Engineer: The site on this T9SS type A sorting domain-containing protein from a Winogradskyella species mixes charged, polar and hydrophobic side chains across its strands and loops. How does an antibody Fv complement them all?

Target sequence: FEIVFQNNTLSTDDEIIQDNGLSIVELTDGNVQFTIKNSNLTIDTVTIFDLQGRLIYDLDGDNSIEIYNLSNLGTSAYIAKVLLSNGQTVTQKSIKK

Starting Fv: VH: QVQLQQSGPGLVKPSGTLSLTCAVSGASISNDYDLSWVRQSPGRGLEWIGGIFDNVLILYSPSLKSRVTMSVDQPKNQFSLHLTSVTAADTAVYYCARDNGIDSYWGQGTLVTVSS VL: DIQLTQSPSSLSVSVGDRVTITCRASQANVKTIAWYQQKPGKAPKLLLYATSNLQSGVPSRFSGSGSGTDFTLTISSLQPEDFATYYCQHGGEGYFFGGGTKVEIK

Predicted structure:
């Protein structure tokens, strides 16, 4: 299983989540990598919420690729709200393993 | 052209529920845009009530969280606000907004008066 | 919570004046803000996004900048249509508006 929703290969309706160039991948060391595919944009902040909207992390960024330690989530679903250098925001659900 | 059309009653009794709907035309309500309700009491600044972010996250202002519910009706391309147990302090102009950080679209506003 | 503090709360000015409005963020991770203009009876209108980018149709007399946690909106030569209330805004963990700055005719 891989995160295929980011590359828009699924044959689904308009509910395909996040055709925005954001990729969220958990690395083998348990850290989580956030990638903005448009290299002209950088990540200003990543804000992490639980499914009830409780703020868990407020993370600083400067690059189009950022790696964060999200171990305080434990094994759970979360929502990431990513603020980009052009003022755009992207919100995406993901799972910490 | 994207337009936001607000509807709902402009008069609500104390202890009642304020209910407003925002219909979006010219664009899909889903993806790439955040949906918000913002209010402004007479002579006061803008107060964010809550928002729906990419249809996956709903956040409410801490001061209103216990009384507010927001929802999306994707087939109708609409989103709604419900604020319960209203008092005179909830009298304000209410705006819906559709925003992605670089574009921002607002309804014309609805004055809601809570008659005390 | 992120707080945005605008200064001044109001200005009495004349057409042709240079106007500077400041917005201070309570946290250093606020890197960019937006500026909104609101005229009486109207919804707010986005003027600038990402601190310094003019929205389509906004005159070049408007400009924005940021340094540390301080952000400014400048109107280089105030025109009659610029009398309004101005709000800064940040969209980090929600939507946070500053308290507003009312620009009035002297």
């Amino acid at each position: 299983f891989e995160i295929v929703f980011q590359n828009n290969t699924l044959s689904t309706d308009d509910e395909i989540i996040q055709d925005n160039g954001l990729s969220i991948v958990e690395l083998t060391d348990g850290n989580v990598q956030f990638t903005i595919k448009n290299s002209n944009l950088t990540i200003d902040t990543v804000t992490i919420f639980d499914l009830q909207g409780r703020l868990i992390y407020d993370l600083d960024g400067d690059n189009s690729i950022e790696i964060y330690n999200l171990s305080n989530l434990g094994t759970s679903a979360y929502i990431a709200k990513v603020l980009l250098s052009n003022g755009q925001t992207v919100t995406q659900k993901s799972i910490k393993k | 052209q994207v337009q936001l059309q607000q509807s709902g009653p402009g008069l609500v009794k104390p202890s009642g529920t304020l209910s407003l709907t925002c219909a979006v035309s010219g664009a899909s309500i889903s993806n790439d845009y955040d949906l918000s309700w913002v209010r402004q009491s007479p002579g006061r600044g803008l107060e964010w009530i809550g928002g729906i972010f990419d249809n996956v996250l709903i956040l409410y202002s801490p001061s209103l969280k216990s009384r507010v519910t927001m929802s999306v009706d994707q087939p109708k391309n609409q989103f709604s606000l419900h604020l319960t147990s209203v008092t005179a302090a909830d009298t304000a102009v209410y705006y819906c907004a559709r925003d992605n950080g670089i574009d921002s679209y607002w309804g014309q506003g609805t004055l809601v008066t809570v008659s005390s | 919570d992120i707080q945005l503090t605008q200064s001044p709360s109001s200005l009495s000015v004349s057409v042709g004046d240079r106007v500077t409005i400041t917005c201070r963020a309570s946290q250093a991770n606020v890197k960019t803000i937006a500026w909104y203009q609101q005229k009486p009876g109207k919804a707010p209108k986005l003027l600038l996004y990402a601190t310094s980018n003019l929205q389509s149709g906004v005159p070049s007399r408007f400009s924005g900048s940021g340094s540390g946690t301080d952000f400014t909106l400048t109107i280089s030569s105030l025109q009659p249509e610029d009398f309004a209330t101005y709000y800064c805004q940040h969209g980090g963990e929600g939507y946070f508006f500053g308290g507003g700055t009312k620009v009035e005719i002297k």

Analyst: Every structure here is computed, as is every judgment of a swap's effect on binding; nothing is measured. H: and L: mark the antibody's heavy and light chains, and target residues have no prefix. Numbering is sequential along each chain.

Engineer: What does H:D54G do in CDR-H2?

Analyst: H:Asp54 rests against Thr91 and hydrogen-bonds to its backbone. The predicted effect is positive, and this candidate becomes the baseline. Glycine only grazes Thr91, and the binding pose shifts. Shedding the side chain may allow a fit worth more than the hydrogen bond.

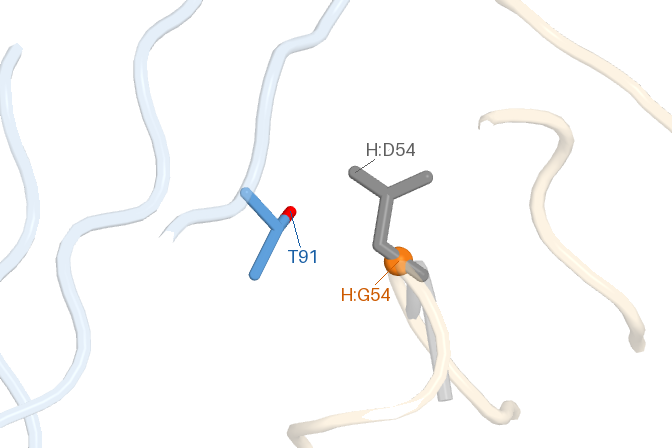
H:D54G beside Thr91, with the old binder overlaid on the new pose; close-ups show old side chains in gray, new in orange and target residues in blue. Throughout, dashed lines are the polar contacts of just the one model drawn; only those that persist from model to model count as bonds in the text.

Engineer: What about L:K31D in CDR-L1?

Analyst: L:Lys31 contacts Asp44, forms a salt bridge with Asp60 and hydrogen-bonds to the Gly61 backbone. With the swap, predicted affinity is much lower, so lysine stays. The candidate cannot be placed reliably on the target, but a carboxylate among those aspartates would probably be repelled.

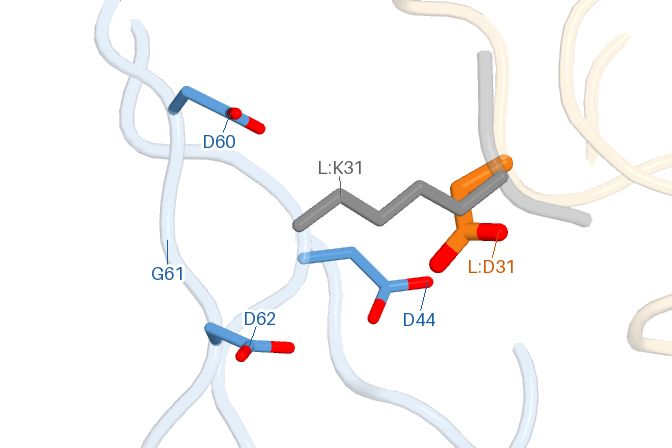
L:K31D overlaid on the earlier pose, with Asp44, Asp60, Gly61 and Asp62.

Engineer: And H:N31Y+H:L57H?

Analyst: H:Asn31 in CDR-H1 has no consistent partner, while H:Leu57 in CDR-H2 nestles against Phe49, Ile79 and Thr91. The pair of swaps is expected to hurt badly and is dropped. No dependable pose emerges. Polar histidine may suit that largely hydrophobic patch poorly, though neither swap can be blamed separately.

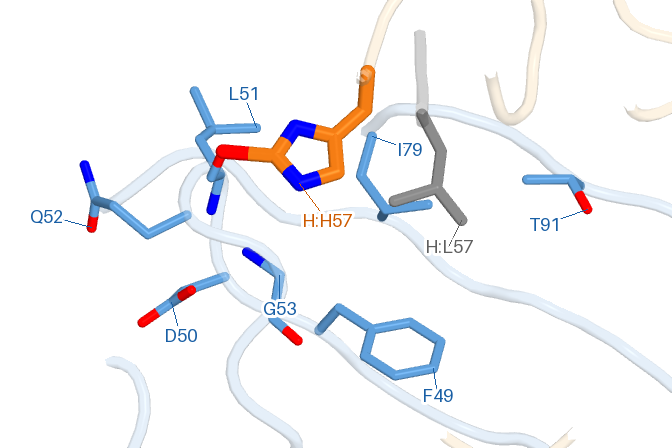
H:L57H with nearby target residues, including Phe49, Ile79 and Thr91.

Engineer: How does the framework swap L:Y49V fare?

Analyst: L:Tyr49 only brushes Asn86. Predicted affinity is about the same, and the baseline stands. Valine is equally peripheral. Elsewhere, H:Val56 loses its contact with Thr91 and the L:Gly91 backbone its hydrogen bond to Lys81, at no evident cost. The aromatic ring seems dispensable.

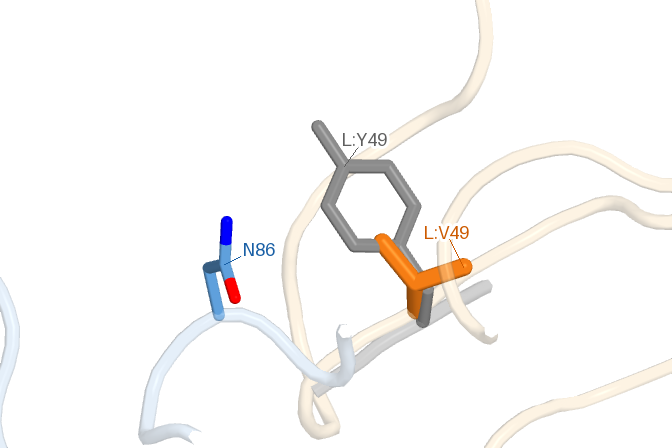
L:Y49V next to Asn86.

Engineer: What happens with H:G26R in CDR-H1?

Analyst: H:Gly26 makes glancing contact with Asp13. The predicted effect is neutral, so glycine remains. Arginine also just skims Asp13, without a salt bridge. Merely placing opposite charges near each other appears to be insufficient.

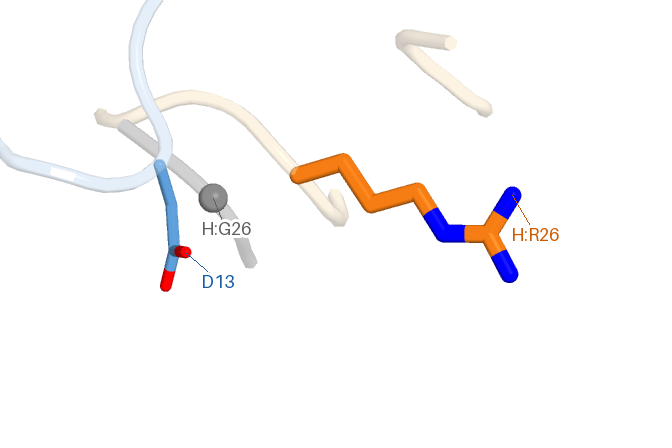
H:G26R near Asp13.

Engineer: What comes of L:T32Q+L:E93R?

Analyst: L:Thr32 in CDR-L1 scarcely reaches Asp44 and Ser85, and L:Glu93 in CDR-L3 sits near the similarly negative Asp58. Predicted affinity is higher, and both swaps enter the baseline.

L:Gln32 hydrogen-bonds to Asp44 and the Leu84 backbone and lies against Leu83, while L:Arg93 forms a salt bridge with Asp58. H:Asn31 also picks up Ile17, although H:Ile102 leaves Asn86 and L:Lys31 loses its bridge to Asp60. Longer polar reach and turning repulsion into attraction are both plausible gains, but this candidate cannot separate them.

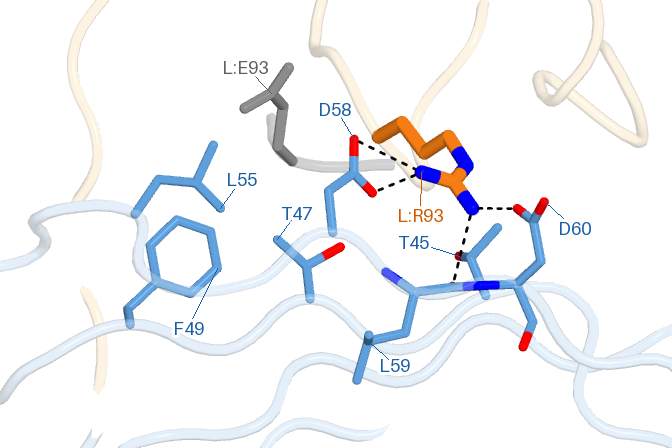
L:E93R with surrounding target residues, including Leu55, Asp58 and Asp60.

Engineer: And next door in CDR-L3, L:G92I?

Analyst: L:Gly92 has only faint contact with Thr47, Lys81 and Leu83. The swap is expected to help and is carried forward. Isoleucine settles against Thr45, probably covering surface that glycine leaves open. The bridge from L:Lys31 to Asp60 returns, while H:Asn31 releases Ile17 and the H:Gln1 backbone loses a hydrogen bond to Asp13.

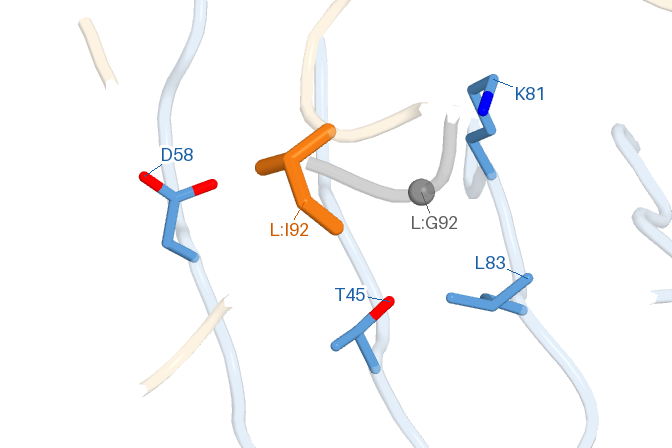
L:G92I among Thr45, Asp58, Lys81 and Leu83.

Engineer: How does H:G54R+L:Y49W compare?

Analyst: H:Gly54 lightly touches Thr91, as L:Tyr49 does Asn86. The predicted effect is strongly negative, and neither swap is kept. Arginine meets Thr91 and hydrogen-bonds to the Thr89 backbone, tryptophan bonds to the Asn86 backbone, and H:Ile102 loses Gly87. These contacts do not explain so large a drop. Added bulk at either position might strain the fit.

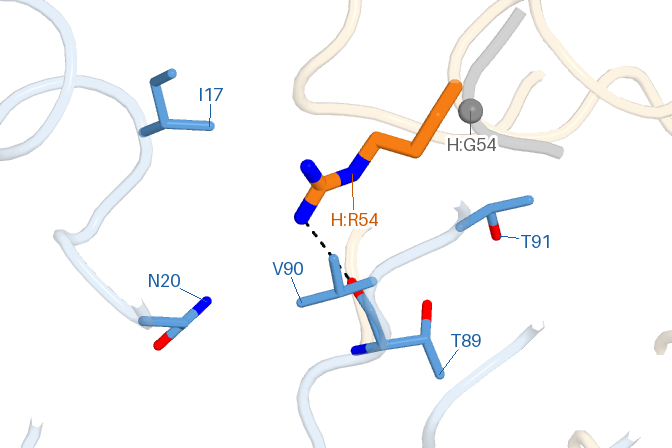
H:G54R with Ile17, Asn20, Thr89, Val90 and Thr91.

Engineer: What does H:I102L change in CDR-H3?

Analyst: H:Ile102 lies over Gly87 and Gln88. Predicted affinity is essentially unchanged, so isoleucine stays. Leucine keeps both partners and adds Gln18 and Asn86. H:Asn100 gains a hydrogen bond to the Ile16 backbone, and H:Tyr105 meets Asp14 and bonds to the Glu15 backbone. More contacts need not mean stronger predicted binding.

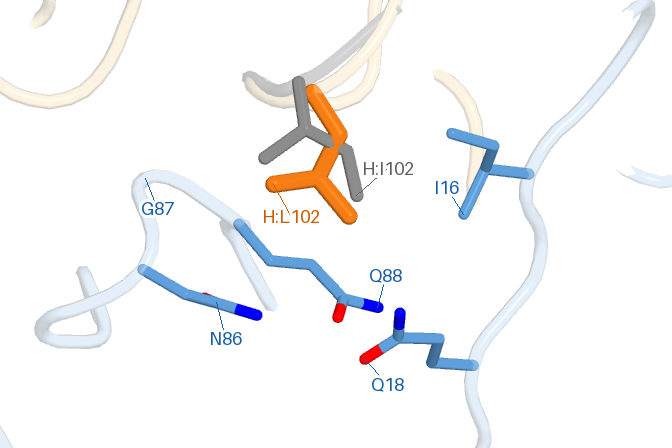
H:I102L with Ile16, Gln18, Asn86, Gly87 and Gln88, the old binder overlaid on the new pose.

Engineer: What about H:G54F on its own?

Analyst: H:Gly54 still only grazes Thr91. This swap is expected to hurt, and glycine is retained. Phenylalanine spreads over Thr91, Gln92 and Lys93, but H:Phe53 and H:Val56 both lose Thr91. H:Asp34 trades its Thr89 hydrogen bond for a salt bridge with Lys81, while H:Asn100 and H:Tyr105 gain hydrogen bonds. Together with the aspartate and arginine variants, this suggests that a sizeable side chain here interferes with how the loop sits.

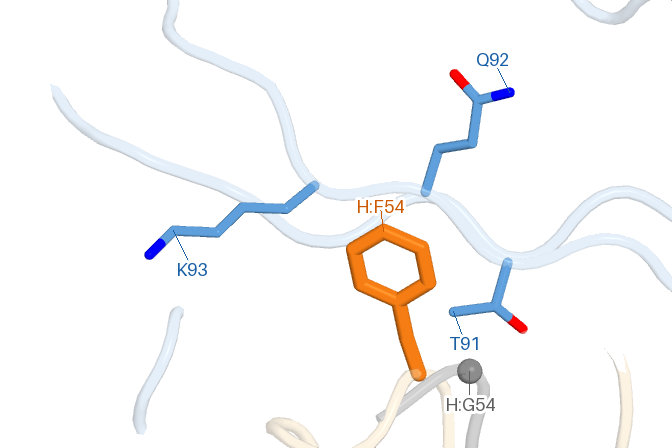
H:G54F with Thr91, Gln92 and Lys93, the old binder overlaid on the new pose.

Engineer: Where does H:D34F in CDR-H1 lead?

Analyst: H:Asp34 hydrogen-bonds to Thr89. The candidate's predicted affinity is far lower, leaving the baseline as it is. Phenylalanine finds no stable partner on the target, H:Val56 moves from Thr91 to Ile79, and H:Leu57 loses Thr91 too. The ring cannot replace the hydrogen bond, and its size probably unsettles CDR-H2.

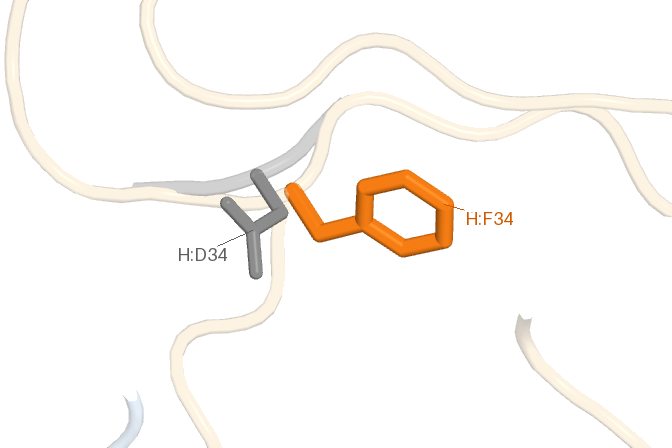
H:D34F, the old binder overlaid on the new pose, with no target residue close enough to draw.

Engineer: And L:K31R?

Analyst: L:Lys31 now contacts Asp44 and Thr45, forms salt bridges with Asp60 and Asp62, and hydrogen-bonds to the Gly61 backbone. The swap is expected to make little difference and is not adopted. Arginine preserves those interactions, adding a salt bridge to Asp44 and a hydrogen bond to its backbone. Given the aspartate result, positive charge seems to matter more than which residue supplies it.

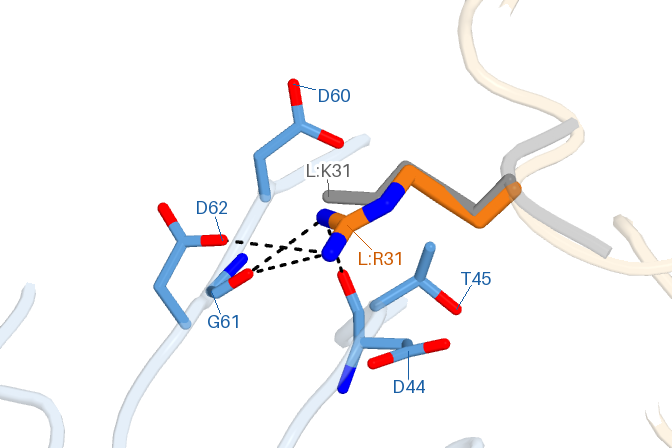
L:K31R with Asp44, Thr45, Asp60, Gly61 and Asp62, the old binder overlaid on the new pose.

Engineer: How does L:Q32I turn out?

Analyst: L:Gln32 leans on Leu83 and hydrogen-bonds to Asp44 and the Leu84 backbone. Here the predicted effect is negative, so glutamine stays. Isoleucine merely skirts Asp44, Leu84, Ser85 and Gly87, and L:Arg93 loses contact with Leu55. This suggests that glutamine's reach and amide group contribute in their own right.

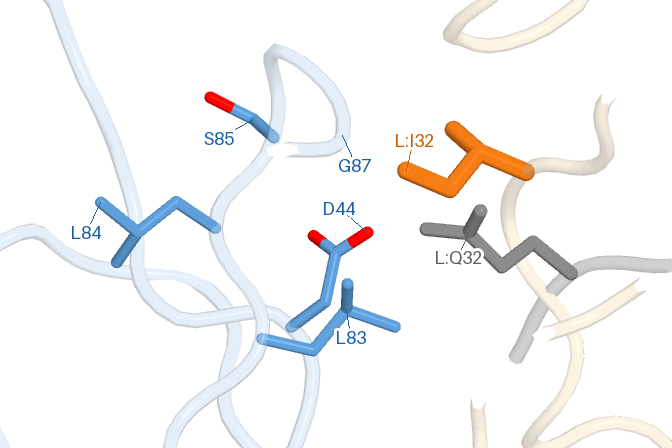
L:Q32I with Asp44, Leu83, Leu84, Ser85 and Gly87.

Engineer: What is the prediction for H:I58V in CDR-H2?

Analyst: H:Ile58 has marginal contact with Gly53. Predicted affinity holds roughly level, and the baseline is kept. Valine's contact is just as slight, so the missing carbon probably does little at the interface.

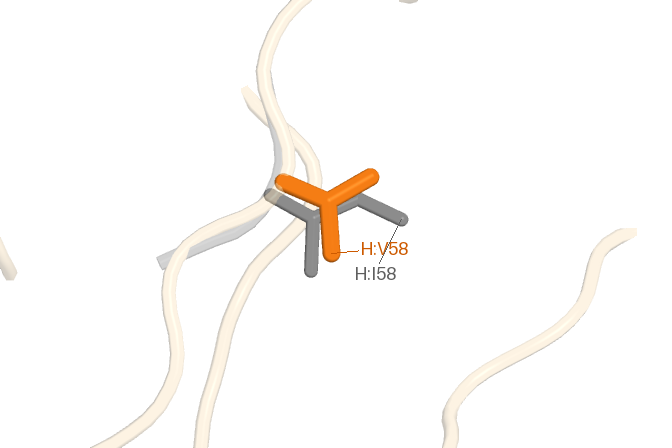
H:I58V, with no target residue near enough to be shown.

Engineer: And its neighbor, H:L57V?

Analyst: H:Leu57 spans Phe49, Ile79 and Thr91. With valine, predicted affinity is lower, and leucine remains. The shorter side chain retains only Ile79. Elsewhere, H:Val56 loses Thr91, H:Asp34 switches from Thr89 to Lys81, and L:Lys31 loses its Asp60 bridge. New contacts from L:Asn29 to Asp58 and L:Ile92 to Leu83 apparently do not compensate. The patch likely needs both reach and hydrophobicity, which also fits the histidine candidate.

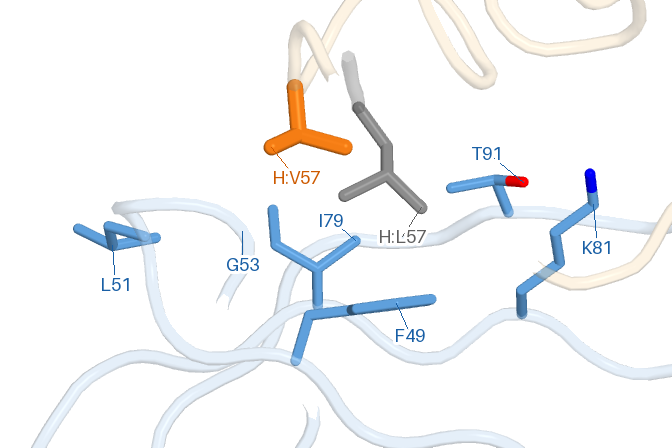
H:L57V with nearby target residues, including Phe49, Ile79, Lys81 and Thr91.

Engineer: Which design is best overall?

Analyst: The one carrying H:D54G+L:T32Q+L:G92I+L:E93R. Its predicted affinity is much higher than the starting Fv's, and its interface is modelled with confidence.

Final Fv: VH: QVQLQQSGPGLVKPSGTLSLTCAVSGASISNDYDLSWVRQSPGRGLEWIGGIFGNVLILYSPSLKSRVTMSVDQPKNQFSLHLTSVTAADTAVYYCARDNGIDSYWGQGTLVTVSS VL: DIQLTQSPSSLSVSVGDRVTITCRASQANVKQIAWYQQKPGKAPKLLLYATSNLQSGVPSRFSGSGSGTDFTLTISSLQPEDFATYYCQHGIRGYFFGGGTKVEIK

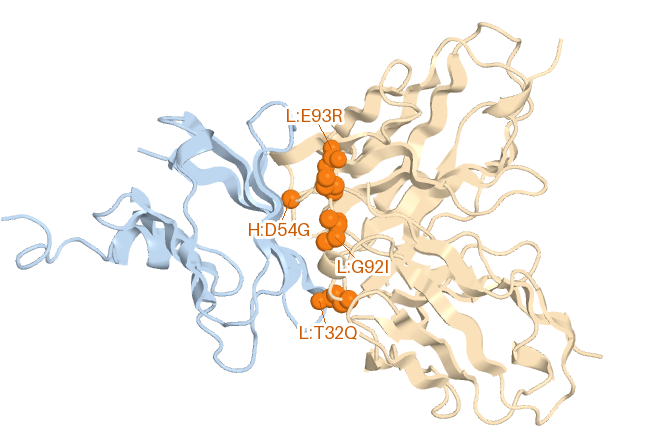
The whole final complex, with the target in pale blue, the binder in pale orange and side chains that differ from the start as orange spheres.

Engineer: So what does this target want from a binder?

Analyst: On the light chain, the predictions favor positive charge facing the aspartates: lysine or arginine at L:31 for Asp60 and Asp62, and probably arginine at L:93. That arginine arrives only in a paired swap, and in the final model it rests on Leu55 without the Asp58 bridge. They also favor glutamine at L:32, hydrogen-bonding to Asp44 and the Leu84 backbone, and isoleucine at L:92 against Thr45.

On the heavy chain, they favor H:Asp34 bonded to Thr89, glycine at H:54, and leucine at H:57 reaching across Phe49, Ile79 and Thr91, flanked by the hydrophobic H:Phe53, H:Val56 and H:Leu59. They argue against negative charge at L:31, a nonpolar replacement at L:32, bulk at H:34 or H:54, and a shorter or possibly a polar residue at H:57. Extra contacts at the rim bring little predicted benefit by themselves.